Antibody substitutions against the toxin RelE

The target was the addiction module toxin RelE from the Parcubacteria group: MSIKNFEIRFFDEALDFIYQLSEADKAKILAHIKTMETDFDTVYTKLLKSPIRELVVKKYRLLFFIKKNTIYFVRGFIKKSQKTPIQEIHKAEDIYKMMQ

The starting antibody Fv, numbered sequentially along its heavy (H:) and light (L:) chains, was: VH: QVQLQQPGADLVRPGVSVKLSCKASGYTFTDAFMNWVKQRPGQGLEWIGMINPEDDDTRLSQKFKDKATLTVDKSSSTAYMQLSSPTSEDSAVYYCARRSFASSIRAYWGQGTLVTVSA VL: DIVLTQSPASLTVSLGQRATISCRASKSLSIYGYNFLEWYQQKPGQPPKLLIYRASNLESGIPARFSGSGSRTDFTLTINPVEADDVATYYCQQLYEDPRTFGGGTKLEIK

In silico complex, binder last:
Amino acid sequence: MSIKNFEIRFFDEALDFIYQLSEADKAKILAHIKTMETDFDTVYTKLLKSPIRELVVKKYRLLFFIKKNTIYFVRGFIKKSQKTPIQEIHKAEDIYKMMQ
Amino acid sequence: QVQLQQPGADLVRPGVSVKLSCKASGYTFTDAFMNWVKQRPGQGLEWIGMINPEDDDTRLSQKFKDKATLTVDKSSSTAYMQLSSPTSEDSAVYYCARRSFASSIRAYWGQGTLVTVSA
Amino acid sequence: DIVLTQSPASLTVSLGQRATISCRASKSLSIYGYNFLEWYQQKPGQPPKLLIYRASNLESGIPARFSGSGSRTDFTLTINPVEADDVATYYCQQLYEDPRTFGGGTKLEIK
Repeated sequence: MSIKNFEIRFFDEALDFIYQLSEADKAKILAHIKTMETDFDTVYTKLLKSPIRELVVKKYRLLFFIKKNTIYFVRGFIKKSQKTPIQEIHKAEDIYKMMQ
Repeated sequence: QVQLQQPGADLVRPGVSVKLSCKASGYTFTDAFMNWVKQRPGQGLEWIGMINPEDDDTRLSQKFKDKATLTVDKSSSTAYMQLSSPTSEDSAVYYCARRSFASSIRAYWGQGTLVTVSA
Repeated sequence: DIVLTQSPASLTVSLGQRATISCRASKSLSIYGYNFLEWYQQKPGQPPKLLIYRASNLESGIPARFSGSGSRTDFTLTINPVEADDVATYYCQQLYEDPRTFGGGTKLEIK
């Protein structure tokens, strides 16, 4: 039995981003997310600004935070530069605050 | 307000390629995918494909891969669909449609262009 | 391709009654409990109008007498009560995978 299992939830903009991608890219993103449910520590993610984290898959970035036992994906975008756009981090922070 | 402006009609000779336009306004053109949908007279809706104006990523239904070409012109905020080698089977209304990520209204449709391929 | 089968093909109801339209998908449209199915209304000479997104969410500006339910492969559009303005053809569309197919449509008429 797995010691660490997360539930997965999506906010509208993150979900809309994912399902508009090509079948191959969507499948790759969803495979990483599936692994995060049971083996979170094996998936490459970055802490951007506590508590906001970033899942990195090819040119795609998905911002999330963890609250209790649930991973909440809140933003999705194509990374065009080395830095995550500050506007995306702020939008994710606003959603996090709203859930407090 | 979001608007997708399409010409009302286009009369097309068989075999002569036609390029349908969809001029977008009221939003940032590169922030949304543009979809194209076919509807033959008296019949249902058929998804042709979509294009992401941000990076020109284009996806087509396999049925249309040799029939339709989707492009965009960012400077004029206009999406295009070219029909190659039209036949009578291509006579239909063609809609452009987009979905919003950041507004309360999630779908906007053009009024459609009636394409008639004359014999 | 995902096939969407709508039933009935046509439906006649009295004003004030409930109309129920079914859409069955050949493959589950669900990811983590989110269902990638939409409902559209189309009147003659007009483009389709989005009513319901992700199976059960009411689009802005659409009357609350429209509702959607169901999951995975079985979805329902309910109009209650039916009004004269609801005479139209209704389509489901899946956005789960390409091609983003539509159902065959259901014509609603008032007797």

All structures and effects described here were predicted by computation and judged at the binding interface; none was measured.

The first round combined L:Y32E with L:L95R, and the modelled interface deteriorated sharply. In CDR-L1, L:Y32 had rested against target residues I8, F10, I33 and E37 (target residues carry no prefix) and hydrogen-bonded to E37, whereas L:L95 in CDR-L3 had only grazed Y19. The variant could not be placed reliably. Glutamate would bring a negative charge near E37 and give up the ring, but the arginine could also have been responsible.

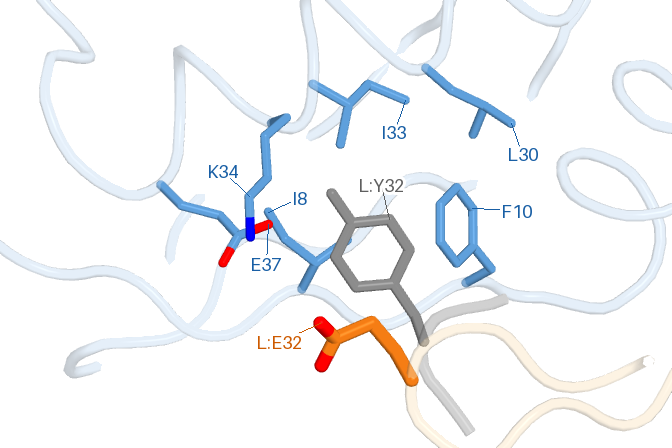
L:Y32E, laid onto the parent pose, is shown with I8, F10, I33 and E37, with the old side chain gray, the new one orange and target residues blue. The close-ups each come from a single predicted structure, whose polar contacts are dashed; a bond that most other predictions lack is treated as absent in the text.

H:F33T together with H:D55E was expected to reduce affinity. The antibody adopted a different pose. Position H:33 in CDR-H1 left Q20 for Y44, while H:55 in CDR-H2 traded its salt bridge with K59 for contacts along V56, V57 and K58, including a hydrogen bond to the K58 backbone. These contacts belonged to a less favorable arrangement, and neither substitution could be blamed individually.

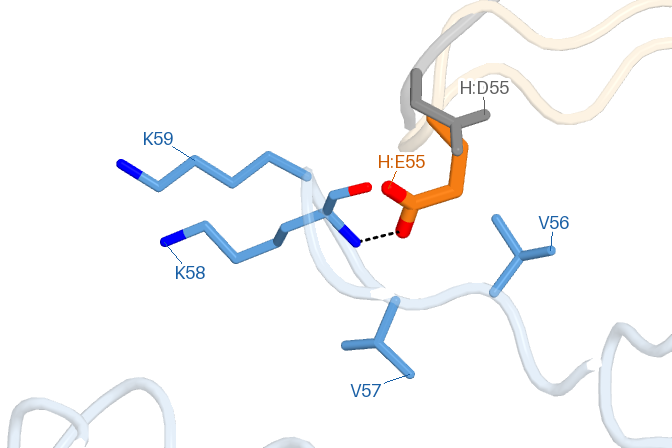
H:D55E is shown with V56, V57, K58 and K59, with the old binder laid onto the new pose.

With L:Y32A alone, the modelled interface deteriorated severely. No dependable pose remained. A methyl group can neither cover the hydrophobic patch of I8, F10 and I33 nor hydrogen-bond to E37, which suggested that the tyrosine was an anchor.

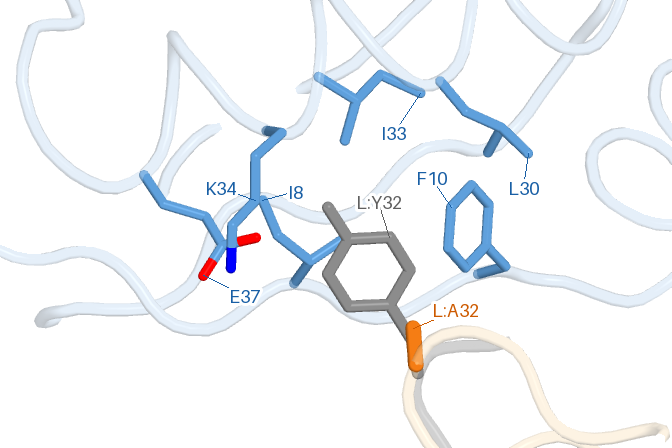
L:Y32A, laid onto the parent pose, is shown with I8, F10, I33 and E37.

The next round, L:Y32N, was predicted to reduce affinity greatly. Again the antibody's position was uncertain. Asparagine can donate a hydrogen bond, but it is probably too short to reach E37 as tyrosine did, and it offers little surface to the hydrophobic patch.

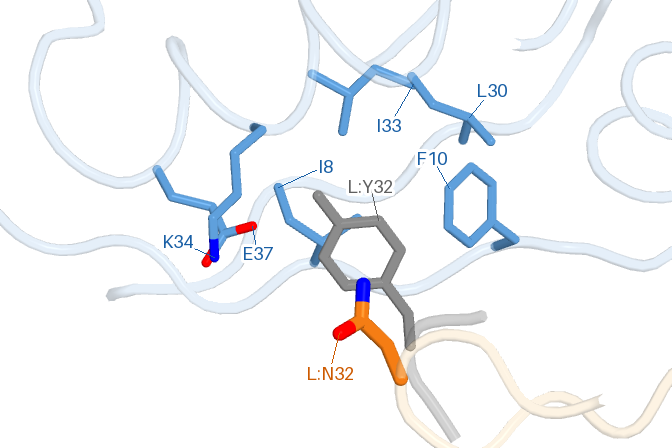
L:Y32N, laid onto the parent pose, is shown with I8, F10, I33 and E37.

L:L95Y caused a large deterioration of the modelled interface. The leucine had made only a glancing contact with Y19, yet its replacement left no credible pose. The contacts did not explain this, though there may have been no room for a bulkier side chain, which would also fit the earlier arginine variant.

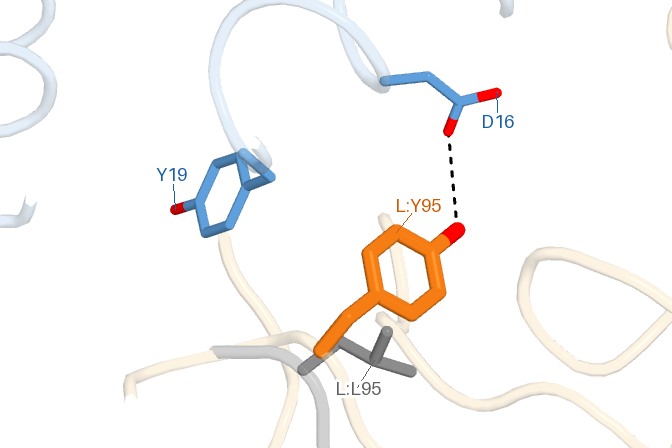
L:L95Y is shown with D16 and Y19.

L:Y96F was expected to enhance affinity and became the parent sequence. This CDR-L3 residue kept its backbone hydrogen bond to K26, and the phenylalanine also settled against Y19. Removing the hydroxyl plausibly let the ring sit more comfortably beside the target's aromatic side chain.

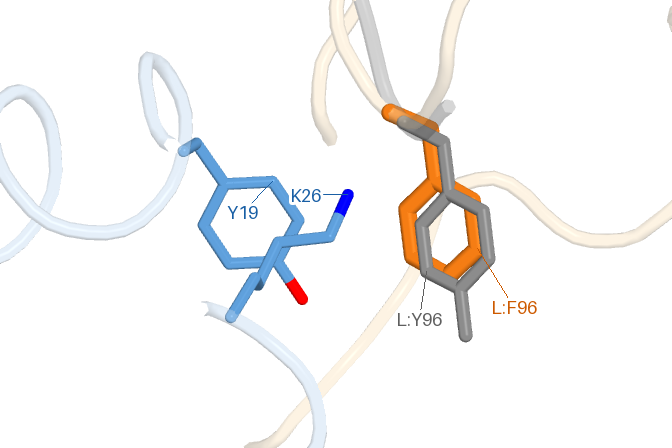
L:Y96F is shown with Y19 and K26.

When H:S100P and H:F101W were introduced in CDR-H3, the modelled interface deteriorated markedly. The serine had lain at the edge of D16 and Q20, and the phenylalanine against D16, F17 and Q20. The variant had no trustworthy pose. Proline restricts the backbone and tryptophan needs more space, so either could have disturbed the loop.

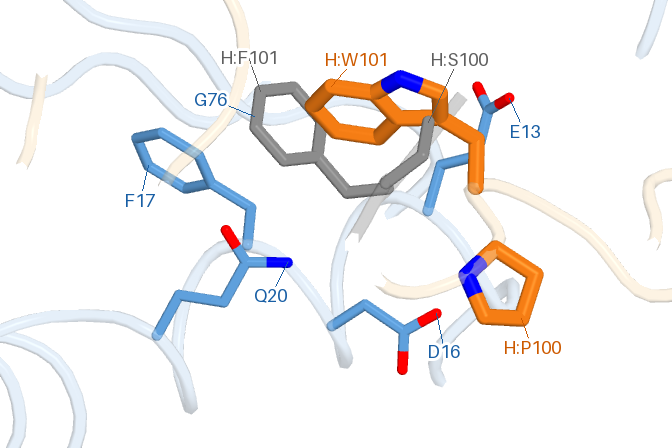
H:S100P and H:F101W are shown with D16, F17 and Q20.

Pairing H:N52H with L:Y32F was expected to reduce affinity substantially. Histidine in CDR-H2 lost the asparagine's faint contact with I78. Phenylalanine still lay against I8, F10, I33 and E37, and reached K34, but could not hydrogen-bond to E37. This hinted that the tyrosine's hydroxyl mattered as well as its ring, although the histidine may have contributed to the loss.

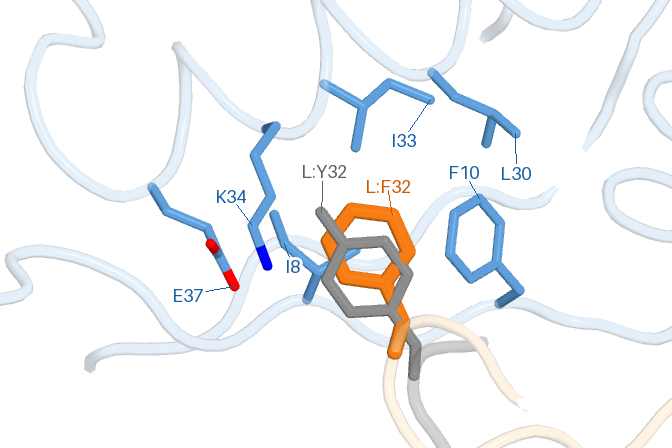
L:Y32F is shown with I8, F10, I33, K34 and E37.

The modelled interface deteriorated steeply with L:Y32K and L:R54Y. Besides the L:Y32 contacts, this pair put at stake those of L:R54 in CDR-L2, which had formed salt bridges with D12 and D16 and leaned on L15. No reliable pose emerged. Lysine might in principle pair with E37, but it lacks the ring, and tyrosine cannot supply the positive charge that suited the aspartates.

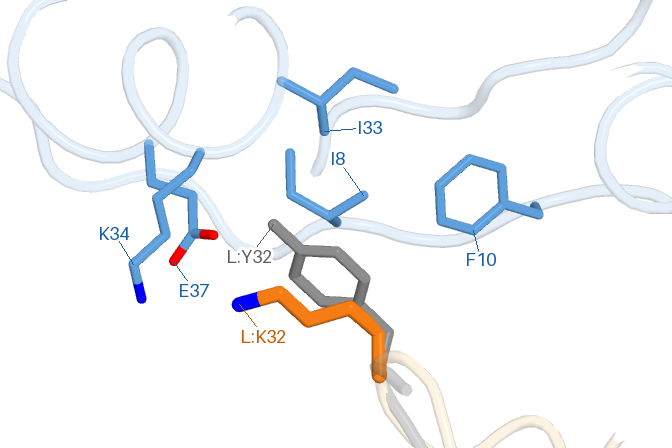
L:Y32K, laid onto the parent pose, is shown with I8, F10, I33 and E37.

On its own, H:F33S was predicted to reduce affinity drastically. The phenylalanine had lain against Q20, and with serine the complex was no longer well defined. Since the threonine variant had also left the original pose, a broad side chain here probably helped to seat the heavy chain.

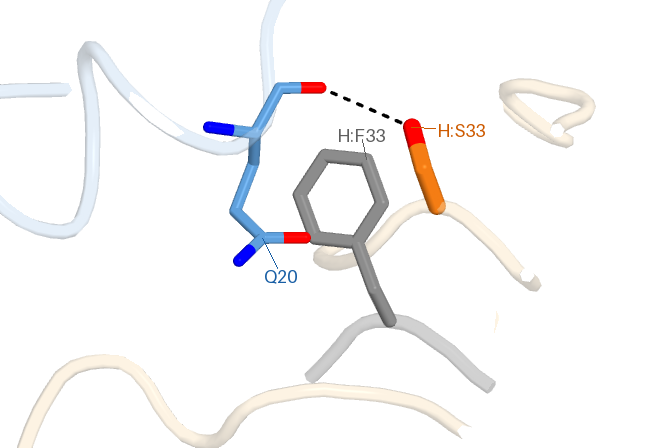
H:F33S is shown with Q20.

L:Y34L made the modelled interface deteriorate. The CDR-L1 tyrosine had contacted F10 and L15 and hydrogen-bonded to the F10 backbone; leucine kept only L15. The pose shifted, costing H:R106 its salt bridge with D12 and H:R59 its hydrogen bond to the Q20 backbone, and bringing H:D57 near the like-charged D25. New contacts from H:S100 to Q20 and H:S103 to E13 did not compensate. The tyrosine's hold on the F10 strand thus appeared to help align both chains.

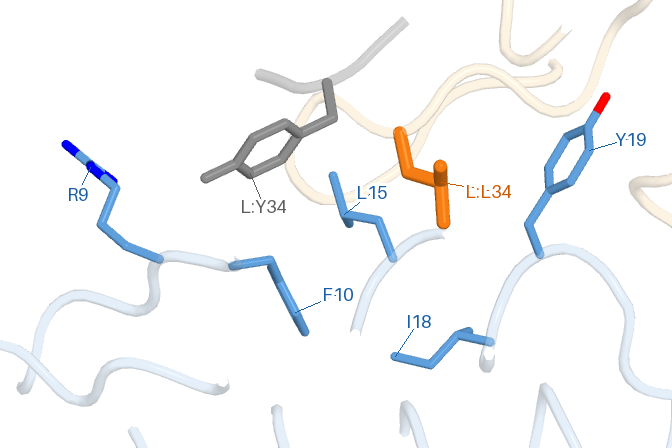
L:Y34L is shown with F10, L15 and Y19.

With H:F101K and H:A102S, the modelled interface improved, and both were carried into the parent sequence. The phenylalanine's packing against D16, F17 and Q20 gave way to a lysine that only skimmed E13, F17 and Q20, while serine brushed E13 much as alanine had. The contacts offered no clear explanation. A positive, more polar loop may have suited the acidic surface around E13 and D16, but neither residue formed a salt bridge.

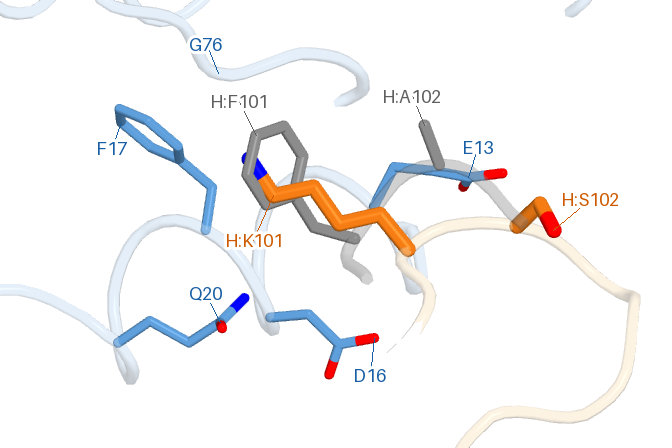
H:F101K and H:A102S are shown with E13, D16, F17 and Q20.

The combination of H:R99V and L:R100W was expected to enhance affinity, so it became the new parent sequence. In CDR-H3, valine lightly touched Q20 where arginine had made no lasting contact. In CDR-L3, tryptophan gave up the arginine's hydrogen bond to the Y19 backbone and lay against Q20. Elsewhere, H:R106 packed less closely on D12 but kept its salt bridges, and L:E97 no longer sat near the like-charged E23. Enclosing Q20 with nonpolar surface and easing that repulsion may both have helped, though the substitutions were not tested separately.

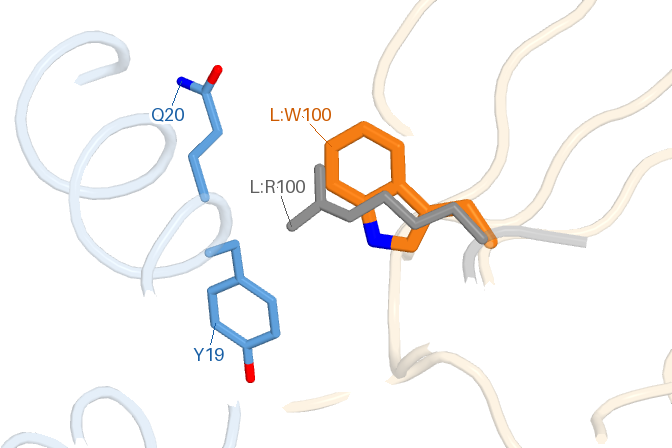
L:R100W is shown with Y19 and Q20.

H:M34I with L:L95G left the modelled interface essentially unchanged, and the parent sequence was retained. Neither methionine nor isoleucine at H:34 engaged the target, and glycine at L:95 remained marginally in touch with Y19. Position L:95 therefore seemed to tolerate losing its side chain much better than gaining a larger one.

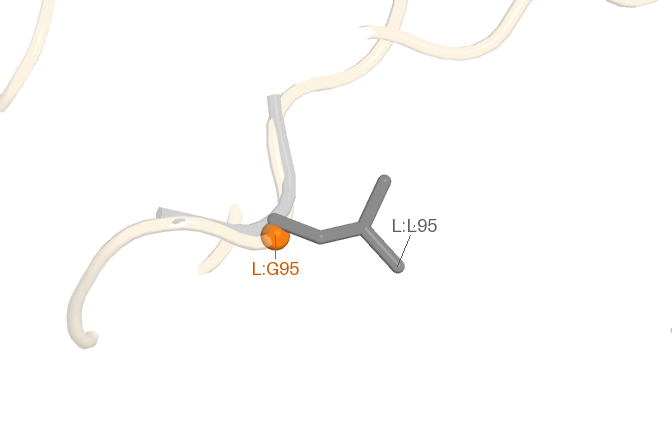
L:L95G is shown, with no target residue close enough to be drawn.

A reduction in affinity was predicted for L:I31P with L:F36Y, both in CDR-L1. Proline kept the isoleucine's contact with Y19 but lost L30. Tyrosine preserved the packing against L15 and Y19 and added hydrogen bonding to the side chain and backbone of D16. Around them, L:Y34 gained a hydrogen bond to D12 and L:Y32 exchanged I8 for L15, while H:R106 lost its salt bridge with D16 and H:M50 its contact with Q20. The new hydrogen bonds apparently did not repay the lost packing and charge pairing.

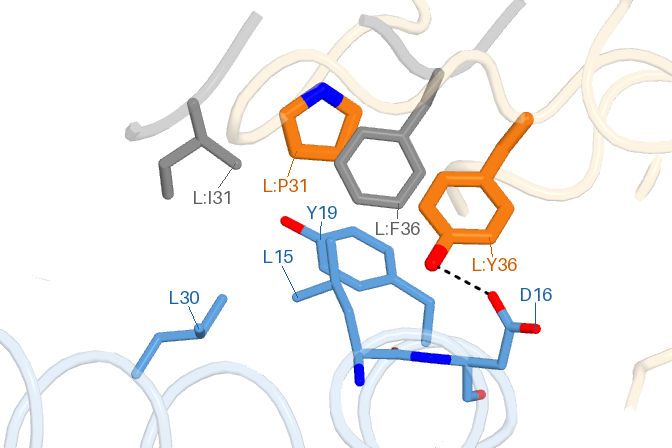
L:I31P and L:F36Y are shown with L15, D16, Y19 and L30.

The modelled interface deteriorated on introducing H:R106K and L:F96L. Arginine in CDR-H3 had bridged D12 and D16, but lysine held no stable contact, perhaps because it lacks the reach and branched geometry of the guanidinium group. Leucine kept the backbone hydrogen bond to K26 but lost Y19, and L:I31 slipped off L30. Conserving charge and hydrophobicity had not conserved the contacts.

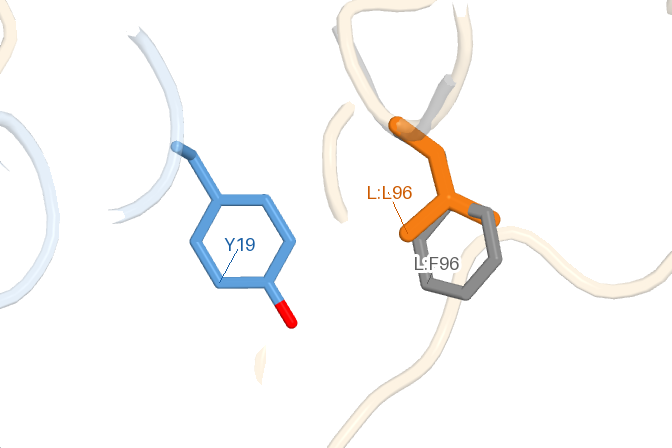
L:F96L is shown with Y19.

L:Y34F combined with L:F36L was expected to reduce affinity severely. Phenylalanine at L:34 lay against F10, D12 and L15 but could not hydrogen-bond to the F10 backbone, and leucine at L:36 kept Y19 while losing L15. L:I31 also lost L30, and L:Y32 no longer packed against I33 and E37. Added contacts from H:S102 to E13 and L:R54 to D12 did not offset this loosening of CDR-L1. Both replacements of L:Y34 had removed the same hydrogen bond, consistent with its being important, though L:F36L may have shared responsibility here.

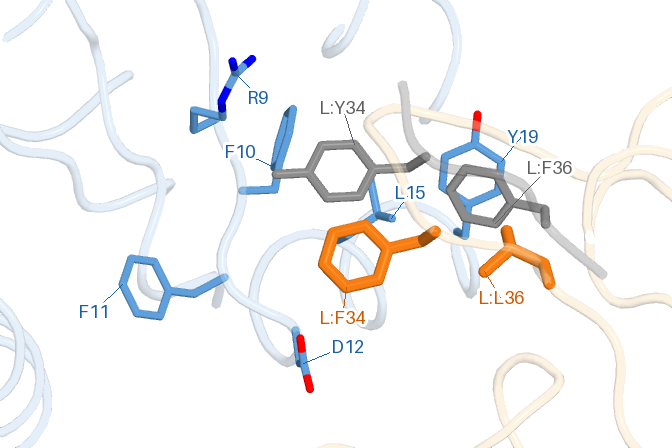
L:Y34F and L:F36L are shown with F10, D12, L15 and Y19.

The best design carried H:R99V, H:F101K, H:A102S, L:Y96F and L:R100W, and its confidently modelled interface was greatly improved over the starting one: VH: QVQLQQPGADLVRPGVSVKLSCKASGYTFTDAFMNWVKQRPGQGLEWIGMINPEDDDTRLSQKFKDKATLTVDKSSSTAYMQLSSPTSEDSAVYYCARVSKSSSIRAYWGQGTLVTVSA VL: DIVLTQSPASLTVSLGQRATISCRASKSLSIYGYNFLEWYQQKPGQPPKLLIYRASNLESGIPARFSGSGSRTDFTLTINPVEADDVATYYCQQLFEDPWTFGGGTKLEIK

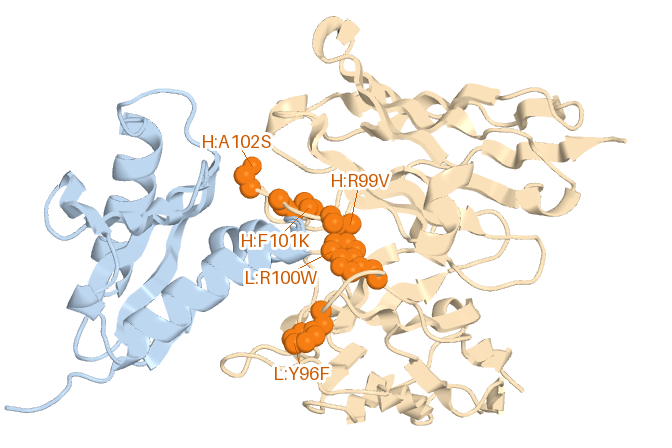
The final complex is shown with the target pale blue, the binder pale orange and the side chains that differ from the start as orange spheres.

For this target, the predictions favored an aromatic CDR-L1: tyrosine at L:32 to cover I8, F10 and I33 and hydrogen-bond to E37, tyrosine at L:34 to reach the F10 backbone, and phenylalanine at L:36 against L15 and Y19, with L:I31 extending to L30. They also favored rings around Y19 and Q20, supplied by L:F96, L:W100 and H:F33. The acidic D12 and D16 were met by arginines at L:54 and H:106, while H:E54 and H:D55 paired with K80 and K59, and H:R59 held the backbone of Q20 and L21, although none of these charged residues was tested alone.

The predictions argued against replacing either CDR-L1 tyrosine, putting a small polar residue at H:33 or enlarging L:95, and gave no support to prolines at L:31 or H:100. The room for improvement lay in the two CDR3 loops, with nonpolar surface toward Y19 and Q20 and, more tentatively, polar or positive side chains toward E13.